# Substitutions in a nanobody designed against PyrR

The target is the bifunctional pyr operon transcriptional regulator/uracil phosphoribosyltransferase PyrR from Betaproteobacteria.

Target sequence: MTGNGEQGKAKAAGAAGHLMLDAEALYRELVQGVAALLGPASRLVGITSGGAWLAETRLPFDVNAAQVIVLDDVLYTGRTIRAVVNELFDYGRPASVKLAVLVDRGGRELPIQADFAAARVSVAASQSLALERDAAGAFAFELRARP

Starting nanobody, numbered sequentially along the chain: QVQLVESGGGSVQAGGSLRLSCAASGNTSYIIAYGWFRQAPGKEREGVAALNSYNGSTYYADSVKGRFTVSLDNAKNTVYLQMNSLKPEDTALYYCAAIELVFSFGGSTFRAKIYWGQGTQVTVSA

This is the structural model for those sequences.
Amino acid sequence: MTGNGEQGKAKAAGAAGHLMLDAEALYRELVQGVAALLGPASRLVGITSGGAWLAETRLPFDVNAAQVIVLDDVLYTGRTIRAVVNELFDYGRPASVKLAVLVDRGGRELPIQADFAAARVSVAASQSLALERDAAGAFAFELRARP
Amino acid sequence: QVQLVESGGGSVQAGGSLRLSCAASGNTSYIIAYGWFRQAPGKEREGVAALNSYNGSTYYADSVKGRFTVSLDNAKNTVYLQMNSLKPEDTALYYCAAIELVFSFGGSTFRAKIYWGQGTQVTVSA
Repeated sequence: MTGNGEQGKAKAAGAAGHLMLDAEALYRELVQGVAALLGPASRLVGITSGGAWLAETRLPFDVNAAQVIVLDDVLYTGRTIRAVVNELFDYGRPASVKLAVLVDRGGRELPIQADFAAARVSVAASQSLALERDAAGAFAFELRARP
Repeated sequence: QVQLVESGGGSVQAGGSLRLSCAASGNTSYIIAYGWFRQAPGKEREGVAALNSYNGSTYYADSVKGRFTVSLDNAKNTVYLQMNSLKPEDTALYYCAAIELVFSFGGSTFRAKIYWGQGTQVTVSA
């Protein structure tokens, strides 16, 4: 599923801070990965920086015992995902909760993994990985030092 | 960024058939699913059929199973709803929908966005 055609998978440059990820290609990979996870009871839930949960999309059928697909840009420790799952179960009892992310950067602190990741990279614990707009206005990944 | 235009509605007697079309234009690269919905007077909008844009899997409401078929022509970016054995209770305004996976700035997250067509009327007389 992952790949940039002729360029291969994205690379993370350890201490140099240069990260050669084709975010637009990975975004298209994520679209296909999410579509592959969809079922008749699927509901899509995004994660914001200020908390979990966003507008849900309901497929045309009843959402009782919904199959929730959580969407995130970067999977790191799993702590945010654990919080989102807790919040979801405050609202009801979904039949399943699956996770789709653009990038899995490793560094898990909980037994959580994505059902789909467009790319897997290794990022130092002293760094963070963020999805931003570049100077041309396209999606780009940026490595930053963690505070 | 996606526009949807439905056509093919009209009046038909019970037992008849109609085929609805939904032409999608704009950037469809991020569409994960298409759907058909309907709304009868005084009722809430309800899902009728859906099609997974990746693998072509289809899903139907129980009230239309076996009578309606959804399909996609990728070359024309057009979704169809073939409606057979129509009943008066199928009378409604029928809407095409497309579900796009969107990156939402300001929150740095992905979400679903639904695009709707303007609807096409289907009337089934007894």

All structures and binding outcomes here are computational predictions, and none comes from an experiment.

## Step 1

Binder Ser29 to Asn (CDR1) is paired with Phe110 to Leu (CDR3). Ser29 grazes target Val31, while Phe110 sits among target Tyr27, Leu30, Leu71, Asp73 and Leu102. Applied to the running best, the pair is predicted to be roughly binding-neutral, and it is not kept. Asn29 stays peripheral. Leu110 meets target Leu30, Leu71 and Asp72, perhaps preserving enough hydrophobic contact to compensate for the ring.

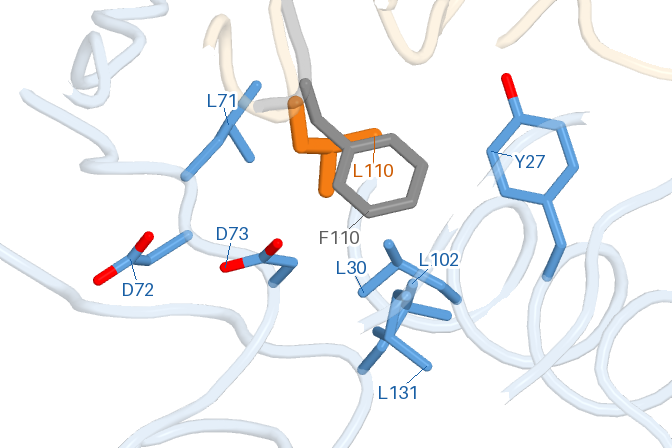
Binder Phe110 to Leu near target Tyr27, Leu30 and Leu71, with the old side chain gray, the new one orange and target residues blue. Each close-up shows one of several predicted models, with close polar atoms joined by dashes; a bond that most other predictions lack is treated as absent in the text.

## Step 2

Binder Ile32 to Leu (CDR1) accompanies Tyr54 to Val (CDR2). Ile32 contacts target Val31, Ala35 and Leu38, and Tyr54 covers target Gln32, Ala35 and Ala36. For predicted binding, the pair is beneficial and becomes the running best. Leu32 trades target Leu38 for Val34, while Val54 retains Gln32 and Ala35. These aliphatic shapes may fit the helix better, although their contributions cannot be separated.

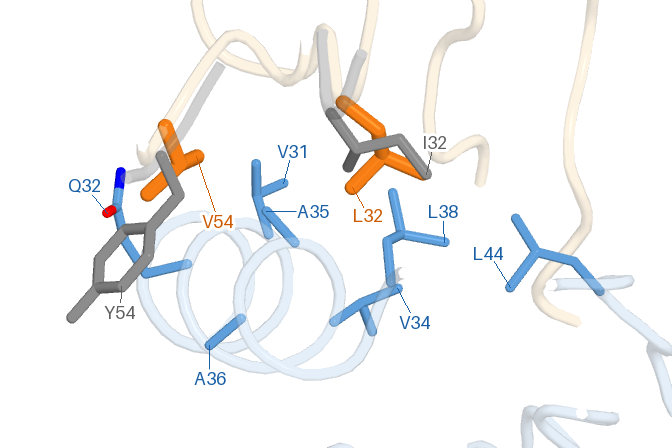
Binder Ile32 to Leu and Tyr54 to Val beside target Val31, Gln32, Val34 and Ala35.

## Step 3

Two CDR3 residues change, Ile99 to Leu and Val102 to Ile. Ile99 has no stable target contact at this stage, and Val102 brushes target Tyr27. The mutant is classified as affinity-enhancing in the prediction, and both substitutions carry forward. Leu99 lightly touches target Leu44 and Leu59, and Ile102 still only brushes Tyr27. Such faint contacts do not explain the gain.

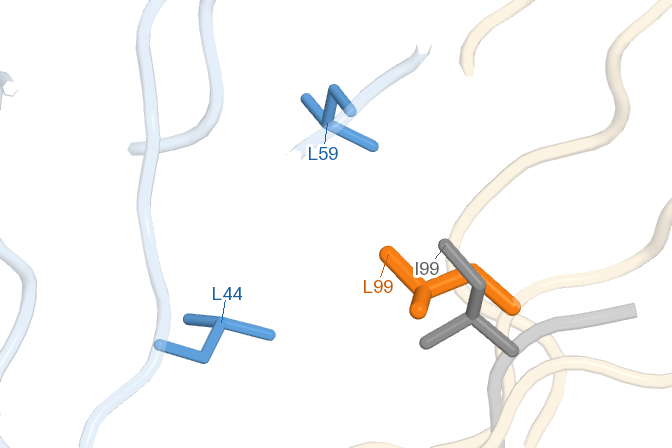
Binder Ile99 to Leu near target Leu44 and Leu59.

## Step 4

Phe105 to Asp and Phe110 to Arg place charges in CDR3. Phe105 rests on target Glu132, Arg133 and Phe139, and Phe110 occupies the pocket around target Leu30, Leu71 and Leu102. In short, much worse binding is predicted, and the pair is dropped. Asp105 only skims target Arg133. Arg110 forms salt bridges with target Asp72 and Asp73, but binder Gly107 and Thr109 lose their hydrogen bonds to the target backbone. The ion pairs probably cannot repay these losses and the missing aromatic packing.

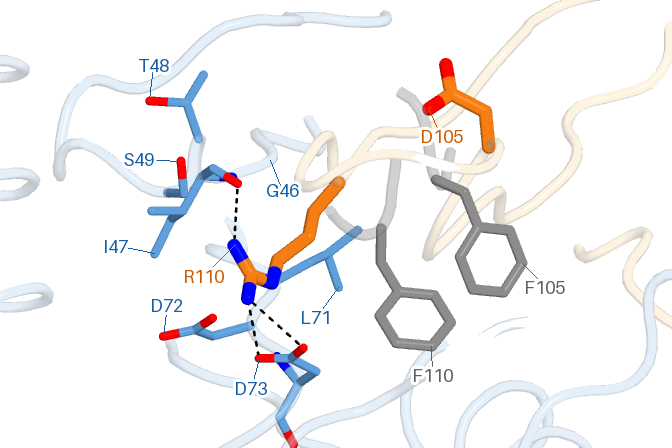
Binder Phe110 to Arg and Phe105 to Asp, with target Ile47, Asp72 and Asp73.

## Step 5

Binder Ser53 to Ala (CDR2) joins Ser108 to Arg (CDR3). Ser53 makes no lasting contact, and Ser108 lightly touches target Ile47, Ser49 and Asp73. The pair leaves the modelled binder about as sticky as before and is not retained. Ala53 remains out of contact. Arg108 hydrogen-bonds to the backbone of target Leu131 and forms a salt bridge with Glu132, gains that repulsion from nearby target Arg144 may offset.

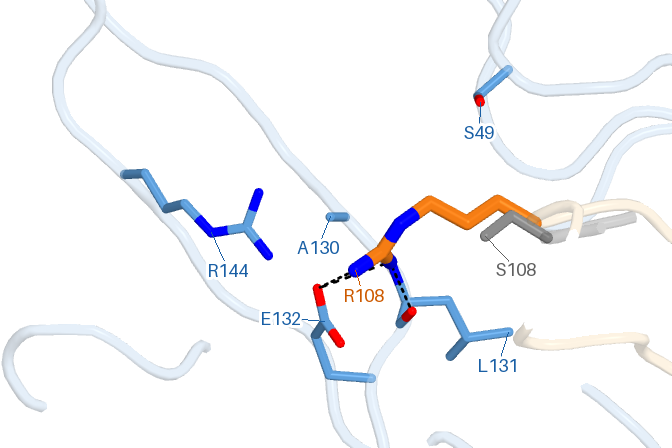
Binder Ser108 to Arg near target Leu131, Glu132 and Arg144.

## Step 6

CDR3 receives Leu99 to Phe and Phe103 to Tyr. Leu99 grazes target Leu44 and Leu59. Phe103 lies against target Leu131 and Phe139, and its backbone hydrogen-bonds to target Tyr27. Applied to the running best, the pair disfavors predicted binding and is discarded. Tyr103 keeps those contacts and adds a hydrogen bond to target Asp73, but Phe99 finds no stable partner, and binder Leu101 loses target Leu71. The ring at 99 may fit poorly, or burying the new hydroxyl may be costly.

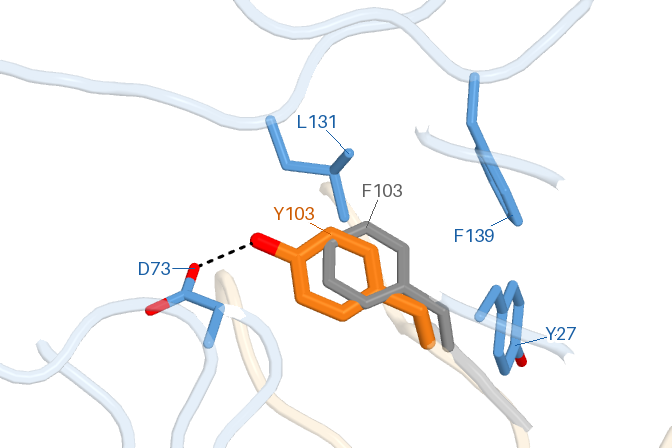
Binder Phe103 to Tyr among target Tyr27, Asp73, Leu131 and Phe139.

## Step 7

Phe110 to Leu returns, now with Ala112 to Arg in CDR3. Phe110 fills its largely hydrophobic pocket, and Ala112 contacts target Leu44. For binding to the target, the pair is computed to be detrimental and is not kept. Leu110 makes fewer contacts, Arg112 reaches Leu44 without a charged partner, and binder Thr109 loses its hydrogen bond to target Ile47. Since Leu110 is tolerated in step 1, Arg112 is a plausible cause, though the background also differs.

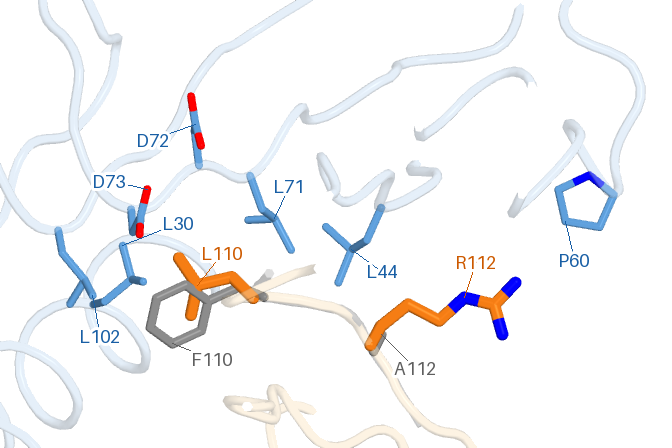
Binder Phe110 to Leu and Ala112 to Arg, with target Leu30, Leu44 and Leu102.

## Step 8

Binder Tyr30 to Asn (CDR1) comes with Thr109 to Val (CDR3). Tyr30 hydrogen-bonds to target Glu24 and lies across Tyr27, Arg28 and Val31, while Thr109 hydrogen-bonds to the backbone of target Ile47. The prediction classifies this mutant as affinity-reducing, so it is set aside. Asn30 bonds to target Tyr27 but reaches neither Glu24 nor Arg28. Val109, lacking a hydroxyl, shifts to target Thr48, and binder Phe103 loses its bond to Tyr27. Reduced helix coverage and lost hydrogen bonds may both contribute.

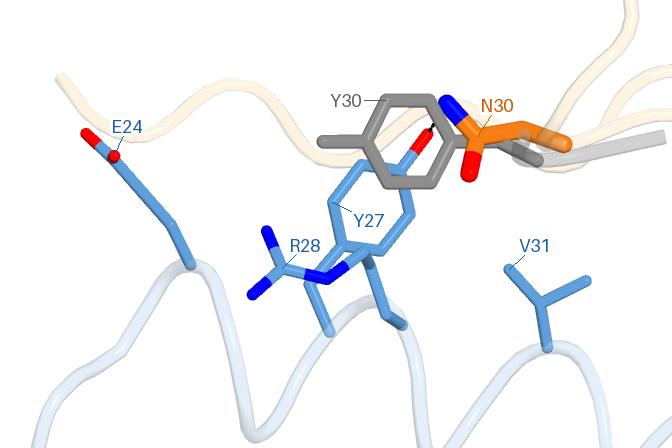
Binder Tyr30 to Asn beside target Glu24, Tyr27, Arg28 and Val31.

## Step 9

Binder Leu32 to Ile and Val54 to Tyr reverse step 2. Leu32 currently contacts target Val31, Val34, Ala35 and Leu38, and Val54 contacts target Gln32 and Ala35. Put briefly, far worse binding is expected, and the running best stands. Ile32 loses target Val34, whereas Tyr54 regains target Ala36. Together with step 2, this suggests that fit against the helix matters more than side-chain size.

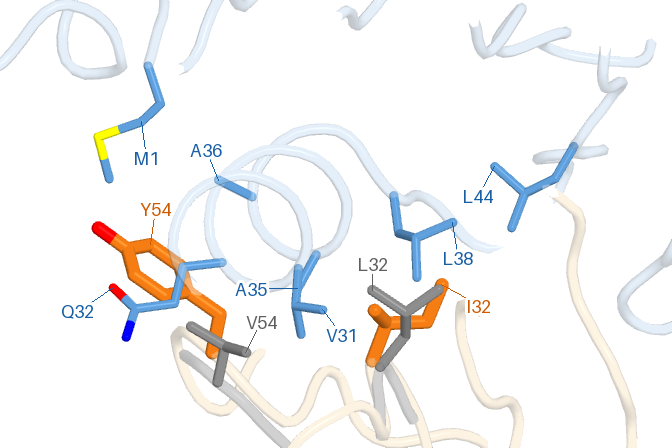
Binder Leu32 to Ile and Val54 to Tyr along target Val31, Gln32, Ala35 and Ala36.

## Step 10

Binder Asn52 to Tyr (CDR2) is combined with Ser108 to Asn. Asn52 hydrogen-bonds to the backbone of target Ala35, and Ser108 makes only light contacts. The pair renders the binder far less sticky in the prediction and is dropped. Tyr52 exchanges the hydrogen bond for packing against target Leu38 and Gly39, while Asn108 just brushes target Ile47. Loss of a compact polar anchor at the helix end is the likelier cause, though it is not isolated.

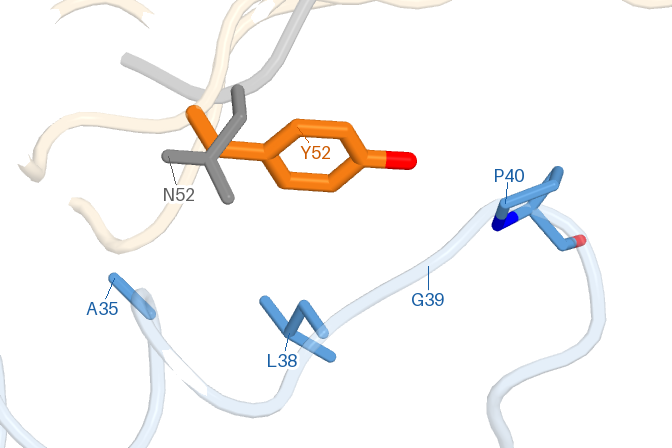
Binder Asn52 to Tyr near target Ala35, Leu38 and Gly39.

## Step 11

CDR3 takes Ile102 to Val and Gly107 to Arg. Ile102 skims target Tyr27, and Gly107 shares a backbone hydrogen bond with target Ser49. Applied to the running best, the pair is about neutral for predicted binding and is not adopted. Val102 keeps the same light touch. Arg107 loses the hydrogen bond but rests on target Thr48, possibly an even exchange.

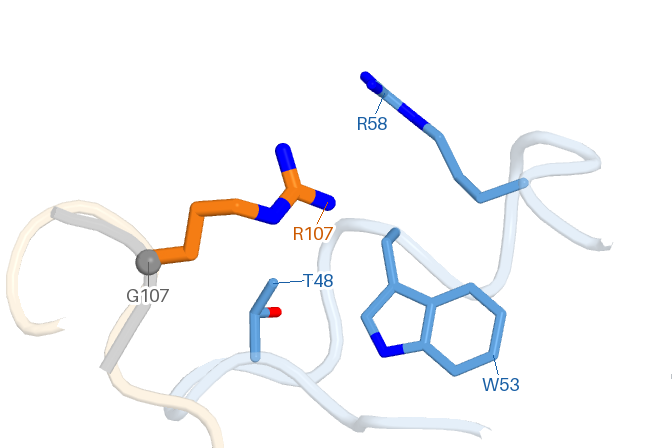
Binder Gly107 to Arg near target Thr48, Trp53 and Arg58.

## Step 12

The binder substitutions are Leu99 to Trp and Phe103 to Met. Leu99 lies at the edge of target Leu44 and Leu59, and Phe103 contacts target Leu131 and Phe139. For modelled binding, the pair is detrimental and is discarded. Met103 preserves those contacts, but Trp99 has no stable partner. Binder Leu101, Phe105 and Gly107 each lose an interaction, suggesting that the loop is displaced.

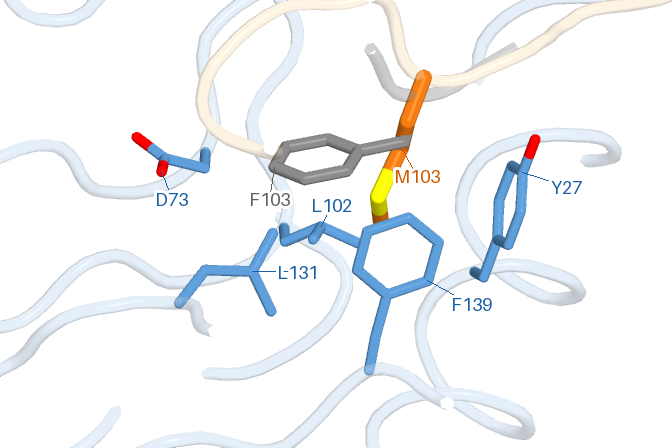
Binder Phe103 to Met among target Tyr27, Leu131 and Phe139.

## Step 13

Binder Asn55 to Phe (CDR2) accompanies Leu99 to Tyr. Asn55 brushes target Ala35 and Ala36, and Leu99 grazes target Leu44 and Leu59. The mutant is classed as reducing predicted affinity and is not kept. Phe55 lies against both alanines, and Tyr99 hydrogen-bonds to the backbone of target Arg58. Yet binder Leu101 again loses target Leu71, and Phe105 loses target Phe139. Every aromatic tried at 99 accompanies a decline, hinting that bulk there disturbs CDR3.

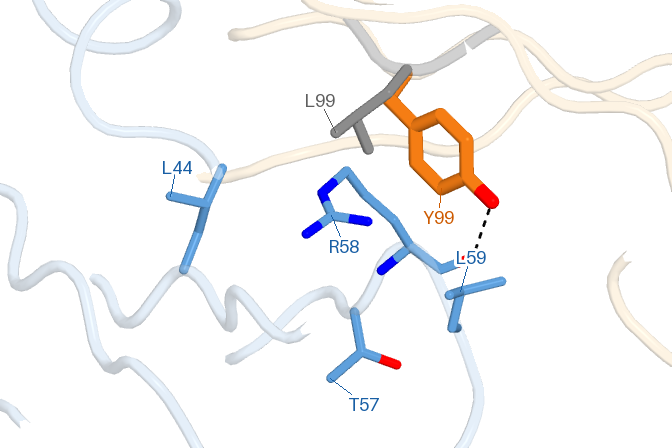
Binder Leu99 to Tyr near target Leu44, Arg58 and Leu59.

## Step 14

Thr109 to Ile and Ala112 to Asp alter CDR3. Thr109 hydrogen-bonds to the backbone of target Ile47, and Ala112 touches target Leu44. In short, the prediction is worse binding, and the running best is unchanged. Asp112 gains a salt bridge with target Arg58, while Ile109 contacts target Ile47 and Thr48 without the hydrogen bond. As in step 8, removing the threonine hydroxyl may be costly.

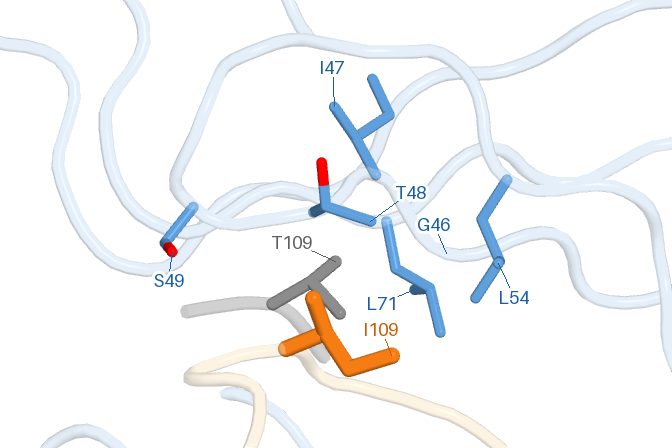
Binder Thr109 to Ile beside target Ile47, Thr48 and Leu54.

## Step 15

CDR2 receives Val54 to Ser and Tyr59 to Ile. Val54 contacts target Gln32 and Ala35, and Tyr59 covers target Pro40 and Phe61. The pair makes the modelled binder less sticky and is set aside. Ser54 hydrogen-bonds to the backbone of target Gln32, and Ile59 retains only target Pro40. The added bond probably fails to replace the lost nonpolar contact.

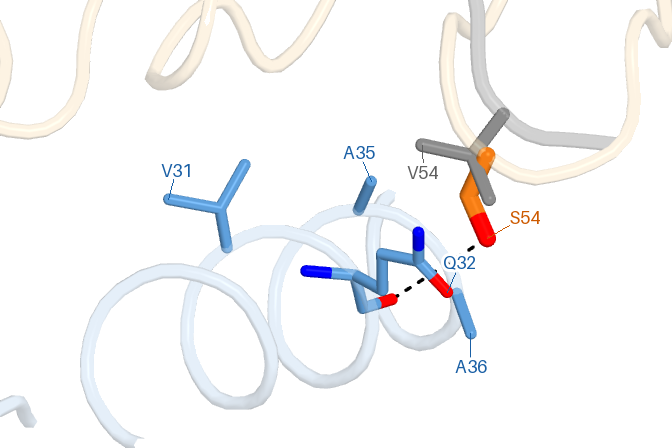
Binder Val54 to Ser beside target Gln32, Ala35 and Ala36.

## Step 16

Binder Ser108 to Arg is now paired with Ala112 to Asp. Ser108 lightly touches target Ile47, Ser49 and Asp73, and Ala112 contacts target Leu44. Applied to the running best, the pair favors predicted binding, and both substitutions are kept. Arg108 lies against target Leu131 and forms a salt bridge with Asp73, without the like-charge neighbor seen in step 5. Asp112 only skims the target, and binder Tyr30 loses its bond to target Glu24. The new salt bridge plausibly helps, but neither substitution is tested alone.

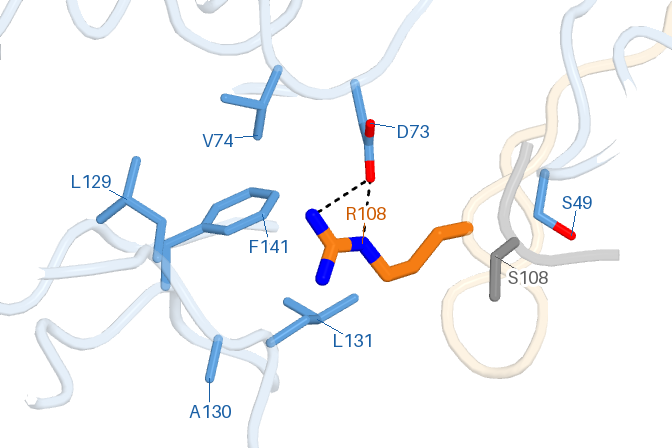
Binder Ser108 to Arg near target Asp73, Leu129 and Leu131.

## Final design and target preferences

The best design overall comes from step 16 and carries Leu32, Val54, Leu99, Ile102, Arg108 and Asp112. It is predicted to bind far better than the start, with a confidently modelled interface.

Final sequence: QVQLVESGGGSVQAGGSLRLSCAASGNTSYILAYGWFRQAPGKEREGVAALNSVNGSTYYADSVKGRFTVSLDNAKNTVYLQMNSLKPEDTALYYCAALELIFSFGGRTFRDKIYWGQGTQVTVSA

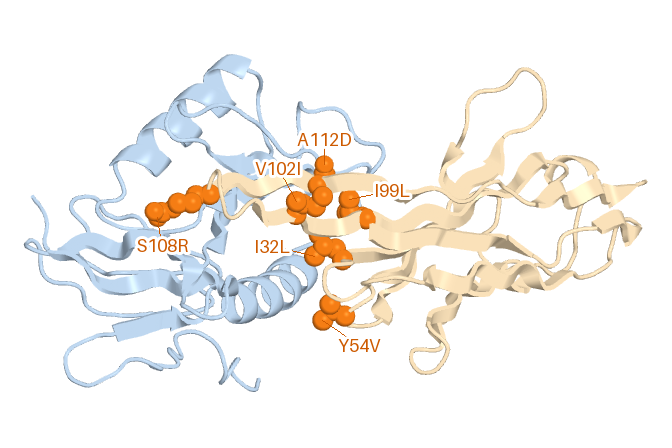
The final complex, with the target pale blue, the binder pale orange and side chains differing from the start as orange spheres.

Along the target helix from Tyr27 to Ala35, the predictions favor binder Tyr30, aliphatic Leu32 and Val54, and Asn52 as a hydrogen-bond donor to the backbone. In CDR3, they favor hydrophobic Leu101, Phe103, Phe105 and Phe110 against target Tyr27, Leu30, Leu71, Leu102, Leu131 and Phe139. Beside this core, the favored design places Arg108 against target Asp73 and retains Thr109, although that residue's hydrogen bond is absent from the final model.

The predictions argue against charges replacing binder Phe105 and Phe110, aromatics at 52 or 99, purely aliphatic residues at 109, and restoring Ile32 with Tyr54. Because every substitution is tested in a pair, preferences at single positions remain inferences. Overall, new polar contacts appear most useful when they leave the hydrophobic core in place.